How does a binder grip a surface with so little grease on it? This site, on a Replication protein A C-terminal domain-containing protein from a Deltaproteobacteria bacterium, is built from helices and loops rich in threonine, glycine and lysine, with few large hydrophobic side chains. Covering polar groups means displacing their water, and a binder has to repay that cost.

Target sequence: MKPAEKPARKRVISRKTAGSTGSETVLGIIKKHKKGIDVSQLKAKTGFNDKKIRNIVHRASKQGKIKRIGRGLYVMA

Starting binder, a 113-residue nanobody: DVQLVESGGGLVQPGGSLRLSCAASESIARFNFMAWYRQGPGEQRELVAVILLSGGADYADSVKGRFTISRDNAKNMVYLLMSNLRPEDTAVYYCNRLLEDPWGQGTQVTVSS

Computed backbone of the complex, before any changes:
Amino acid sequence: MKPAEKPARKRVISRKTAGSTGSETVLGIIKKHKKGIDVSQLKAKTGFNDKKIRNIVHRASKQGKIKRIGRGLYVMA
Amino acid sequence: DVQLVESGGGLVQPGGSLRLSCAASESIARFNFMAWYRQGPGEQRELVAVILLSGGADYADSVKGRFTISRDNAKNMVYLLMSNLRPEDTAVYYCNRLLEDPWGQGTQVTVSS
């Protein structure tokens, strides 16, 4: 028997945001590089594409989780 | 230090499948991140897959859709199921906690016709 209980609120289309596995992975790597790490190094260390890395660091910066410290390096805030 | 022992590598034809295993010397339930890395000839070690304690997983673009990471916290095991293997997947594969020393010996995967 298939569960048929369906709330009236259907078609909730939302994007996955903060707390994603990819975001947590990038933050975990940044945390290990106390002298800073740039997007190129993050791309190399994760295999994530450039757009994904840039979106993650942009959001994490806006949220105050990381900060940029010159020469395009990121550290934990 | 946590000791990690990788196994399950071998020689396989393109399009084939392998399942890698990683046995840990301590309870992995203590670690949020468990990951697989690989290192091809002359290359730096690169992340292949990561899994959180919550079960959430993510993958390098080059393996997405072909590889599946899983963890069995009760057995202190991490697995990597590799499907549709390609010659460029040839590498020594390592299990790790997210770039933490020490590293295991790894297990060689060779994809060649």
């Amino acid at each position: 028997m298939k569960p048929a209980e369906k709330p009236a609120r259907k078609r909730v289309i939302s994007r996955k945001t903060a707390g994603s596995t990819g975001s947590e992975t990038v933050l975990g790597i940044i945390k290990k590089h106390k002298k800073g790490i740039d997007v190129s190094q993050l791309k190399a260390k994760t295999g994530f594409n450039d757009k994904k890395i840039r979106n993650i660091v942009h959001r994490a910066s806006k949220q105050g989780k990381i900060k940029r410290i010159g020469r395009g390096l990121y550290v934990m805030a | 230090d946590v000791q990690l022992v990788e196994s399950g590598g071998g020689l396989v034809q393109p399009g084939g499948s392998l399942r890698l295993s990683c046995a840990a010397s301590e309870s992995i339930a203590r670690f949020n991140f468990m990951a697989w890395y690989r290192q091809g000839p002359g290359e730096q070690r690169e992340l292949v897959a990561v899994i959180l304690l919550s079960g959430g997983a993510d993958y390098a673009d080059s393996v997405k859709g072909r590889f599946t990471i899983s963890r069995d916290n009760a057995k202190n095991m991490v697995y990597l199921l590799m499907s549709n293997l390609r010659p460029e997947d040839t590498a020594v594969y390592y299990c790790n906690r997210l770039l933490e020393d020490p590293w295991g010996q790894g297990t060689q995967v060779t994809v060649s016709s």

Every structure and every verdict on binding here comes from computation, not measurement. Residues are numbered sequentially along each chain, not by an antibody scheme.

## Mutant 1

The binder's Gly56, in CDR2, grazes target Thr21, and its Leu98, in CDR3, rests against target Gly28 and Ile29. If Gly56Pro + Leu98Arg were built, would it outbind the starting design?

Prediction: Probably not; it would fall short. No reliable pose emerges. Arginine may suit the nonpolar patch poorly, or proline may strain the loop.

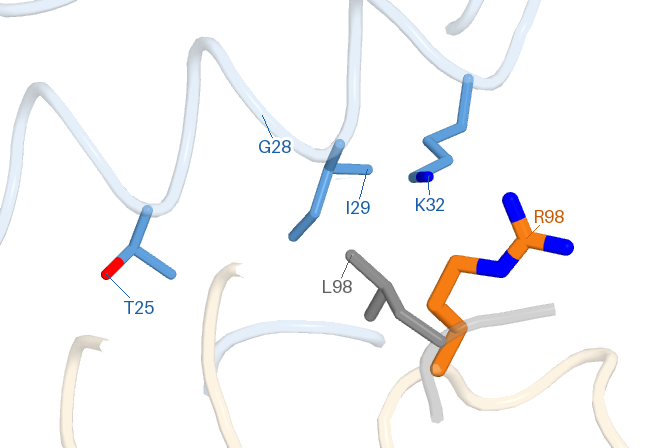
Leu98Arg near target Thr25, Gly28, Ile29 and Lys32, with the old side chain gray, the new one orange and target residues blue. These views use one predicted model apiece and draw its polar contacts as dashes; the description keeps to bonds found in a majority of the models.

## Mutant 2

Leu52, in the binder's CDR2, lies against target Thr21 and Glu24. Does Leu52Tyr + Leu98Arg, which also replaces the leucine over target Gly28 and Ile29, tend to improve or spoil binding?

Prediction: It tends to spoil it. The binder's placement is again uncertain. Leu98Arg is the shared suspect, though neither mutant isolates it.

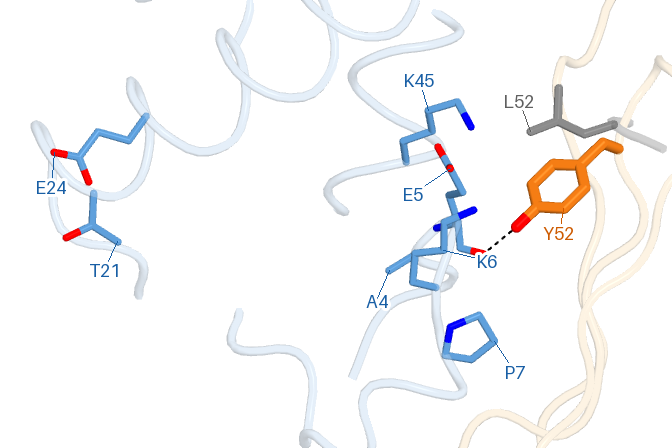
Leu52Tyr, with target residues including Thr21 and Glu24.

## Mutant 3

The binder's Phe33, in CDR1, leans on target Glu24 and Thr25. Briefly: Phe33Tyr and binding?

Prediction: Impairs it. There is no dependable structure to inspect, but the added hydroxyl may crowd the helix or be buried without a partner.

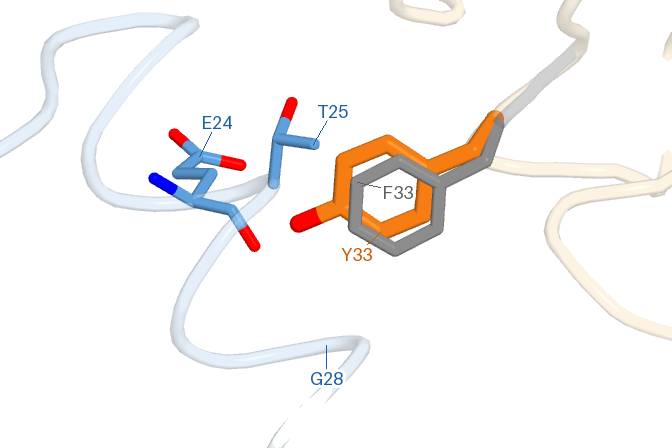
Phe33Tyr, overlaid on the earlier pose beside target Glu24 and Thr25.

## Mutant 4

The binder's Asn32, in CDR1, just reaches target Glu24, which its Leu52 covers along with Thr21. Would Asn32Tyr + Leu52Glu beat the starting design?

Prediction: Probably not; it would bind less well. The pose is unresolved. Glutamate might repel target Glu24, although the bulky tyrosine could also contribute.

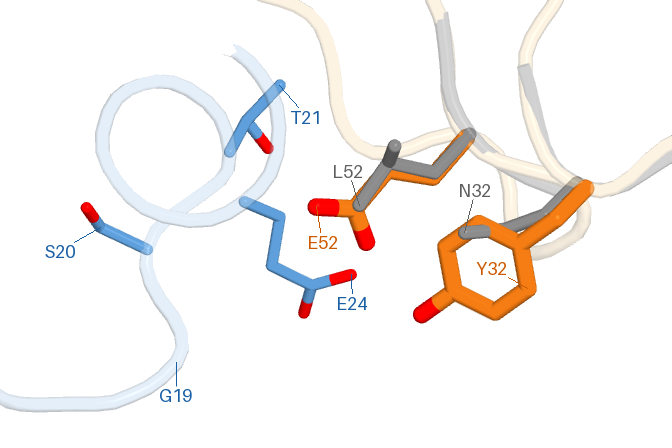
Asn32Tyr + Leu52Glu, overlaid on the earlier pose near target Gly19, Ser20, Thr21 and Glu24.

## Mutant 5

Glu100, in the binder's CDR3, forms a salt bridge with target Lys32. Is Glu100Arg likely to help or harm binding?

Prediction: It is likely to harm it. No convincing complex forms, plausibly because an attractive pair becomes two positive charges.

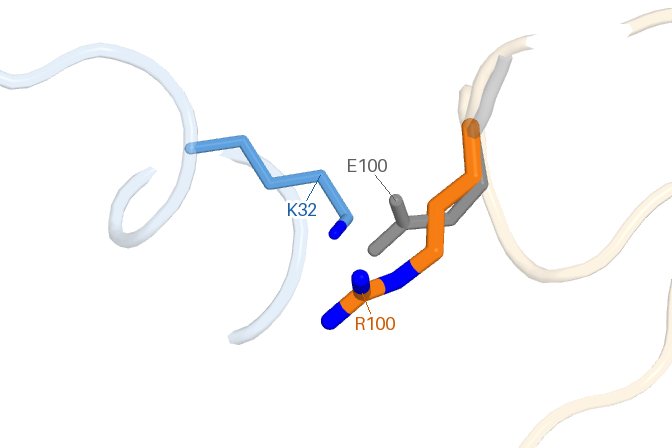
Glu100Arg, overlaid on the earlier pose beside target Lys32.

## Mutant 6

The binder's Asn32 skims target Glu24, and its Ala57, in CDR2, skims target Thr21. In short, what does Asn32Lys + Ala57Thr do to binding?

Prediction: Improves it. The new lysine lies against target Glu24 and forms a salt bridge, while the threonine still only brushes Thr21. The charge pair is the likelier cause, but the changes are not tested apart. Both carry forward into the best design so far.

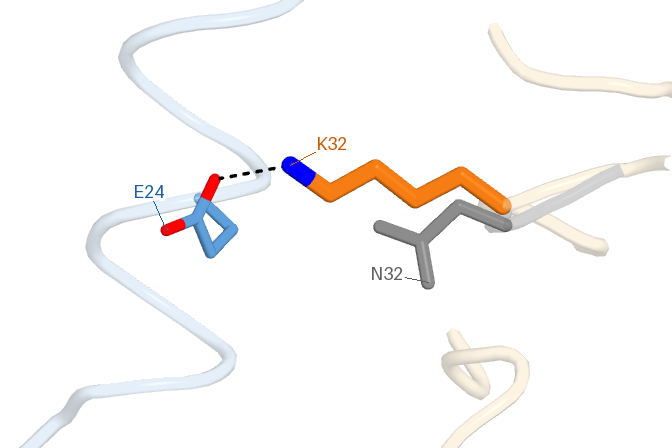
Asn32Lys beside target Glu24, with the old binder overlaid on the new pose.

## Mutant 7

Leu99, in the binder's CDR3, rests on target Lys32. Assuming Leu99Glu were built, would it beat the best design so far?

Prediction: Most likely, yes, and by a wide margin. Glu99 lies against target Ile29, hydrogen-bonds to His33 and forms a salt bridge with Lys45. The binder's framework residue Leu47 also gains a backbone-to-backbone hydrogen bond with that lysine. A carboxylate seems to satisfy polar partners that leucine cannot, and the change is kept.

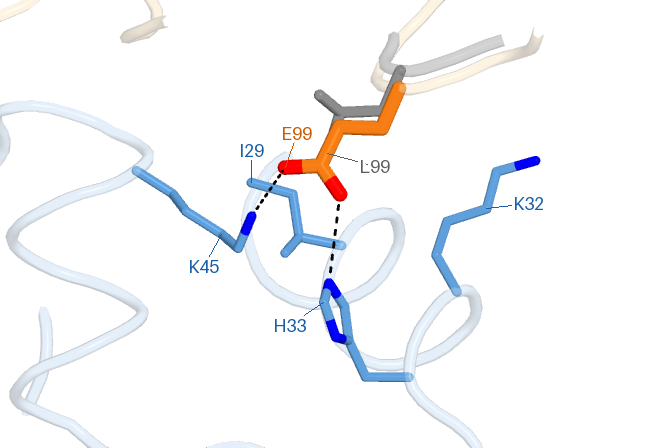
Leu99Glu among target Ile29, Lys32, His33 and Lys45.

## Mutant 8

The binder's Asp58, in CDR2, nestles against target Thr21, Gly22 and Phe48, hydrogen-bonding to the Gly22 backbone and pairing with Lys52. Does Asp58Val tend to improve or spoil binding?

Prediction: It tends to spoil it badly. Valine keeps the packing but loses the hydrogen bond and salt bridge, which probably anchor this loop. Elsewhere, binder Phe33 parts from target Thr25, and binder Glu99 from target Ile29.

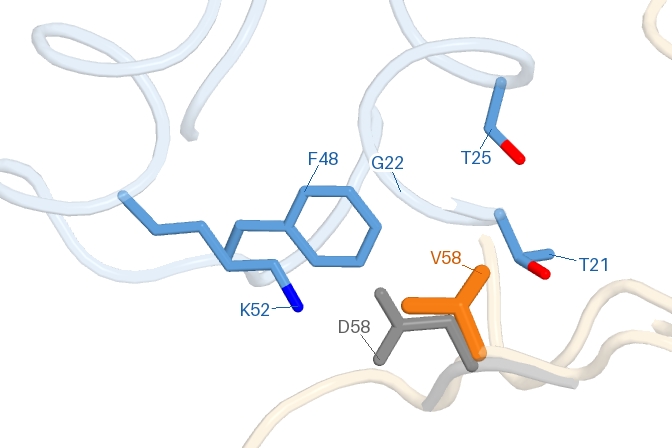
Asp58Val among target Thr21, Gly22, Thr25, Phe48 and Lys52.

## Mutant 9

In the best design so far, the backbone of binder Thr57 hydrogen-bonds to target Thr21. Briefly: Thr57Ile and binding?

Prediction: No appreciable effect. The bond persists, presumably because it needs no particular side chain. Thr57 stays.

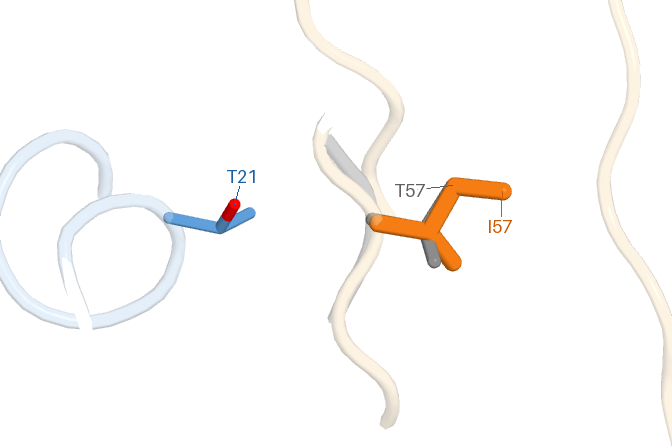
Thr57Ile beside target Thr21.

## Mutant 10

The binder's Gly56 makes only glancing contact with target Thr21. Would Gly56Gln, once built, outbind the best design so far?

Prediction: Probably not; it would fall short. Glutamine touches Thr21 just as lightly, so the contacts do not explain the loss. The loop may need glycine's flexibility.

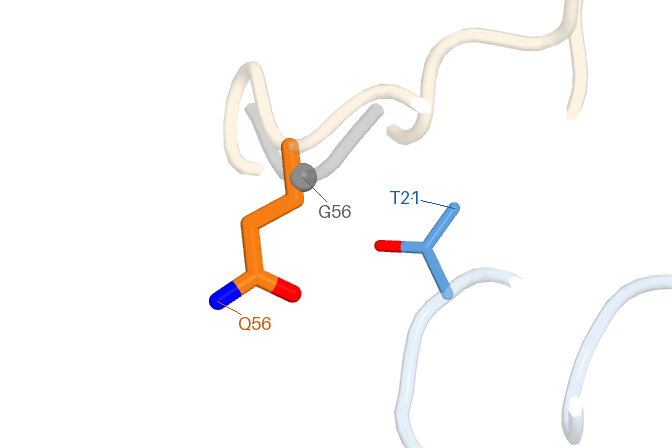
Gly56Gln beside target Thr21.

## Mutant 11

Binder Phe33 now covers target Glu24, Thr25 and Gly28, while binder Asp58 bonds to target Gly22 and Lys52. Should Phe33Lys + Asp58Trp strengthen or weaken binding?

Prediction: It should weaken it greatly. No trustworthy pose remains. Losing the aromatic packing and losing the acid could each contribute.

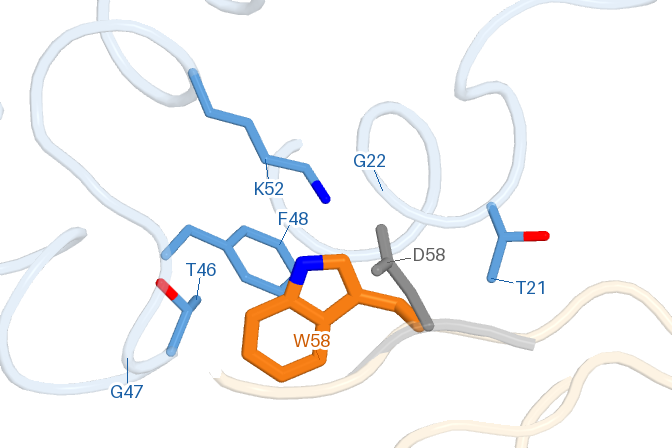
Asp58Trp, overlaid on the earlier pose near target residues including Thr21, Gly22, Phe48 and Lys52.

## Mutant 12

The backbone of binder Thr57 holds target Thr21, next to where binder Asp58 engages target Gly22 and Lys52. In short: Thr57Leu + Asp58Leu and binding?

Prediction: Impairs it. Leu57 keeps the backbone bond, and Leu58 meets target Thr21, Gly22, Thr25 and Phe48 without aspartate's polar bonds. Binder Leu47 lets go of target Lys45 and Thr46, and target Thr25 trades binder Val50 for Leu98. The new packing apparently cannot make up for what is lost.

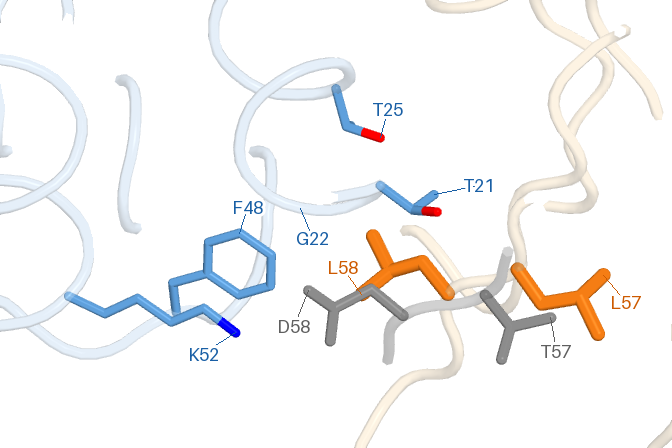
Thr57Leu + Asp58Leu among target Thr21, Gly22, Thr25, Phe48 and Lys52.

## Mutant 13

The binder's Leu98 sits over target Gly28 and Ile29. If Leu98Asn were made, would it beat the best design so far?

Prediction: Probably not; it would fall far short. The binder cannot be placed reliably. Asparagine is close to leucine in size but polar, which suggests that this patch needs a hydrophobic partner.

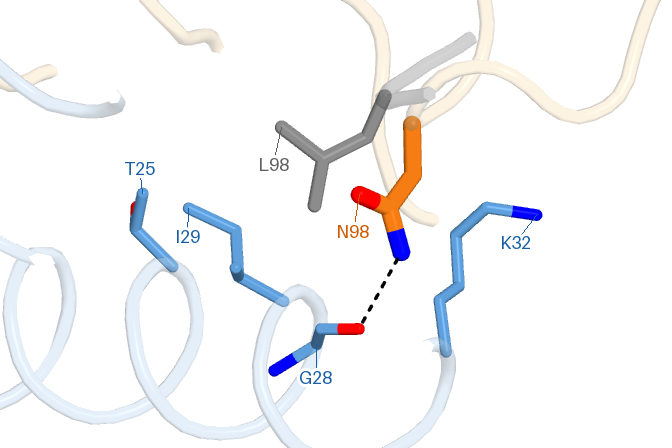
Leu98Asn near target Thr25, Gly28, Ile29 and Lys32.

## Mutant 14

The binder's Lys32 pairs with target Glu24, and its Gly56 grazes target Thr21. Does Lys32Asn + Gly56Ser tend to improve or spoil binding?

Prediction: It tends to spoil it. A hydrogen bond to Glu24 replaces the salt bridge, and serine hardly reaches Thr21. Packing also lapses between binder Leu52 and target Glu24, and between binder Glu100 and target Lys32. This fits a useful role for the lysine's charge, though losing glycine may matter too.

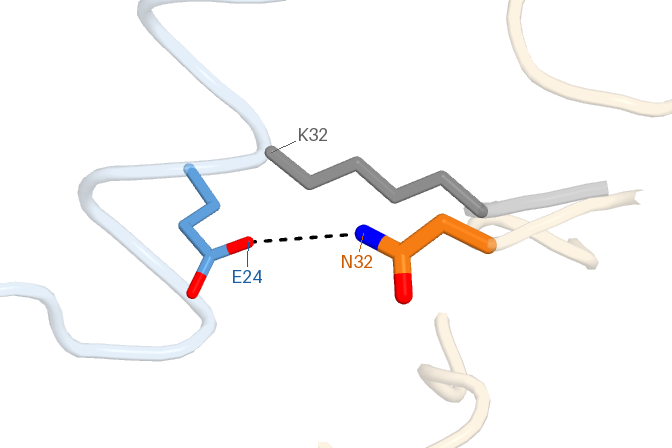
Lys32Asn beside target Glu24.

## Mutant 15

The ring of binder Phe33 spans target Glu24, Thr25 and Gly28. Briefly: Phe33Gly and binding?

Prediction: Impairs it severely. No credible pose is found, probably because glycine offers nothing to cover that face of the helix.

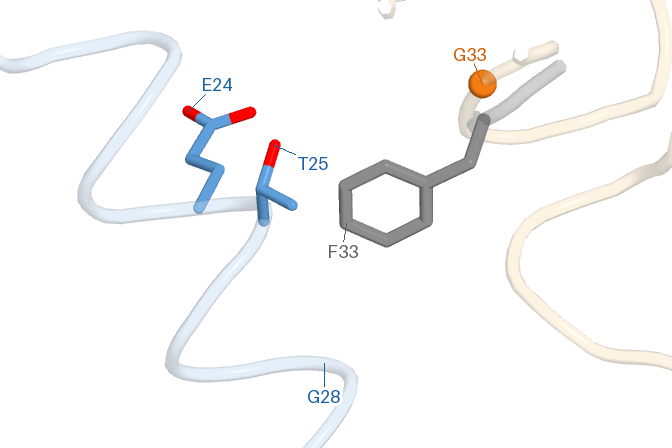
Phe33Gly near target Glu24, Thr25 and Gly28.

## Mutant 16

The binder's Tyr59, in CDR2, brushes target Phe48, and its Glu99 engages target Ile29, His33 and Lys45. Would Tyr59Phe + Glu99Ser outbind the best design so far?

Prediction: Probably not; it would be weaker. Phe59 brushes Phe48 as before, but Ser99 merely grazes target Lys32. Binder Leu47 loses its bond to target Lys45, and binder Leu98 and Glu100 lose packing against target Ile29 and Lys32, respectively. The short, neutral serine is the likelier cause, though it is not tested alone.

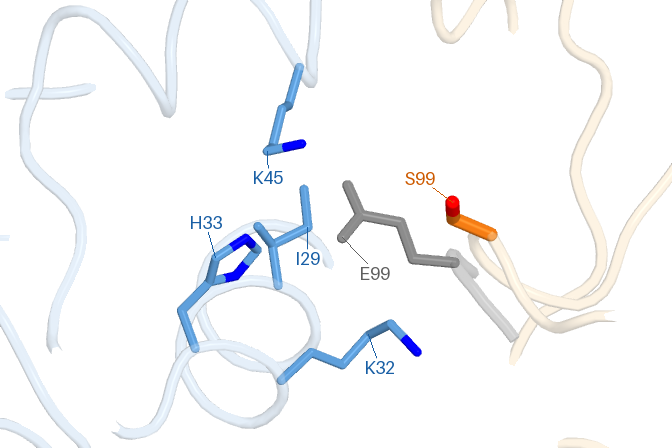
Glu99Ser among target Ile29, Lys32, His33 and Lys45.

## Mutant 17

Binder Asp58 fits among target Thr21, Gly22, Phe48 and Lys52. Is Asp58Tyr likely to help or harm binding?

Prediction: It is likely to do great harm. The pose becomes uncertain. Tyrosine lacks the charge and may be too large for the space.

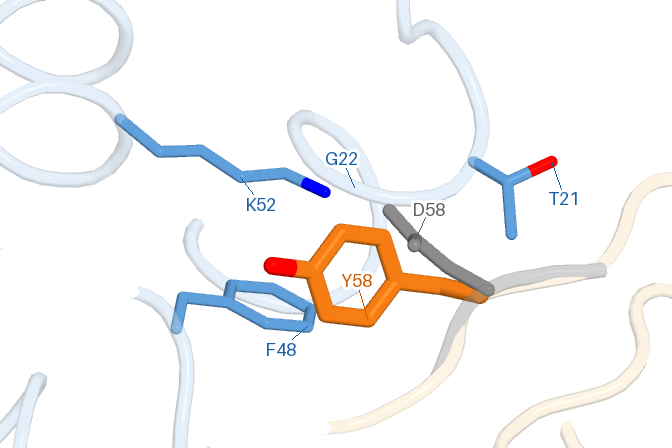
Asp58Tyr, overlaid on the earlier pose near target Thr21, Gly22, Phe48 and Lys52.

## Mutant 18

The binder's Leu52 contacts target Thr21 and Glu24. In short: Leu52Ile and binding?

Prediction: Essentially no effect. Isoleucine keeps Thr21 but not Glu24, and binder Glu100 no longer presses against target Lys32. A similar aliphatic side chain seems to serve about as well, and Leu52 stays.

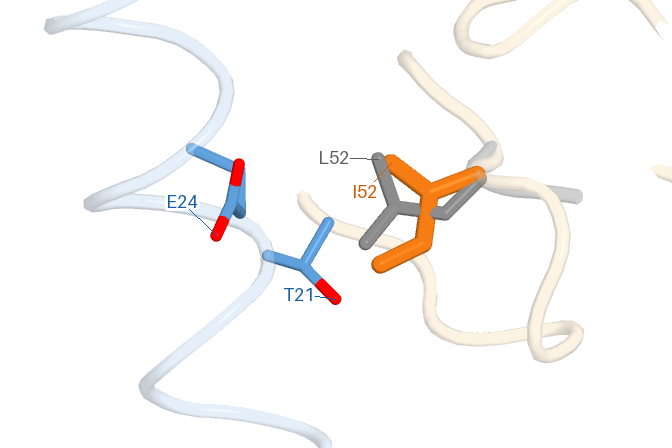
Leu52Ile beside target Thr21 and Glu24.

## Mutant 19

Binder Asp58 links the backbone of target Gly22 with target Lys52. Assuming Asp58Ile were built, would it beat the best design so far?

Prediction: Probably not; it would trail far behind. Isoleucine still meets target Thr21, Gly22 and Phe48, but the polar bonds vanish and binder Phe33 slips off target Thr25. As with valine, filling the space appears not to be enough.

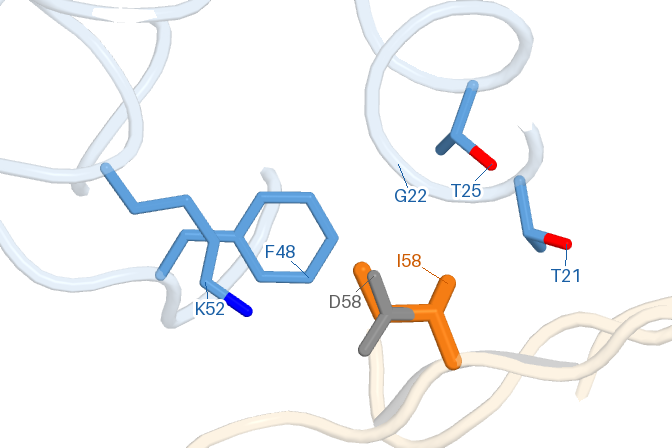
Asp58Ile among target Thr21, Gly22, Thr25, Phe48 and Lys52.

## What does this target want from a binder?

The best design overall is mutant 7, which carries Asn32Lys + Ala57Thr + Leu99Glu and is predicted to bind far better than the starting design.

Final sequence: DVQLVESGGGLVQPGGSLRLSCAASESIARFKFMAWYRQGPGEQRELVAVILLSGGTDYADSVKGRFTISRDNAKNMVYLLMSNLRPEDTAVYYCNRLEEDPWGQGTQVTVSS

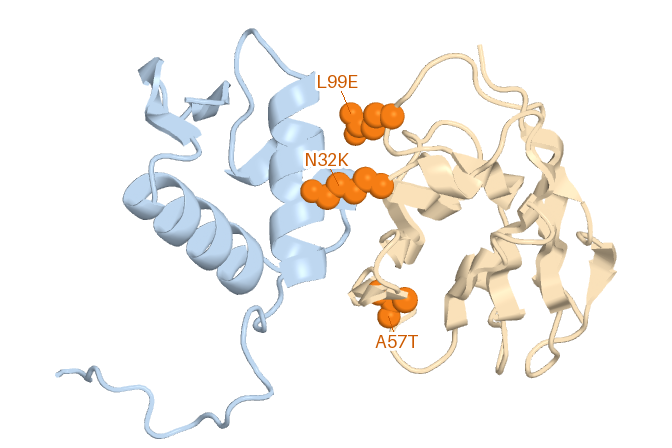
The final complex, with the target pale blue, the binder pale orange and the side chains of Asn32Lys + Ala57Thr + Leu99Glu as orange spheres.

The predictions favor a small hydrophobic center with matched charges around it. At the center, binder Phe33 and Leu98 cover the target helix from Glu24 to Ile29, and the preferred side chains are a plain aromatic ring and an aliphatic group, respectively. Around them, the binder's acids Asp58, Glu99 and Glu100 meet target Lys52, Lys45 and Lys32, in that order. A lysine at binder position 32 also appears to suit target Glu24, though that evidence comes from paired changes.

The binder's framework residues Leu47 and Asp61 add modelled backbone bonds to target Lys45 and Gly47, but neither is varied. Binder positions 52 and 57 each tolerate isoleucine, while position 56 does best as glycine among the residues tried.

The predictions disfavor trading the binder's Asp58 for a hydrophobic or aromatic residue, putting a polar or charged group at position 98, removing or hydroxylating the Phe33 ring, and reversing the charge of Glu100. Where this target presents a lysine, they favor answering it with an acid.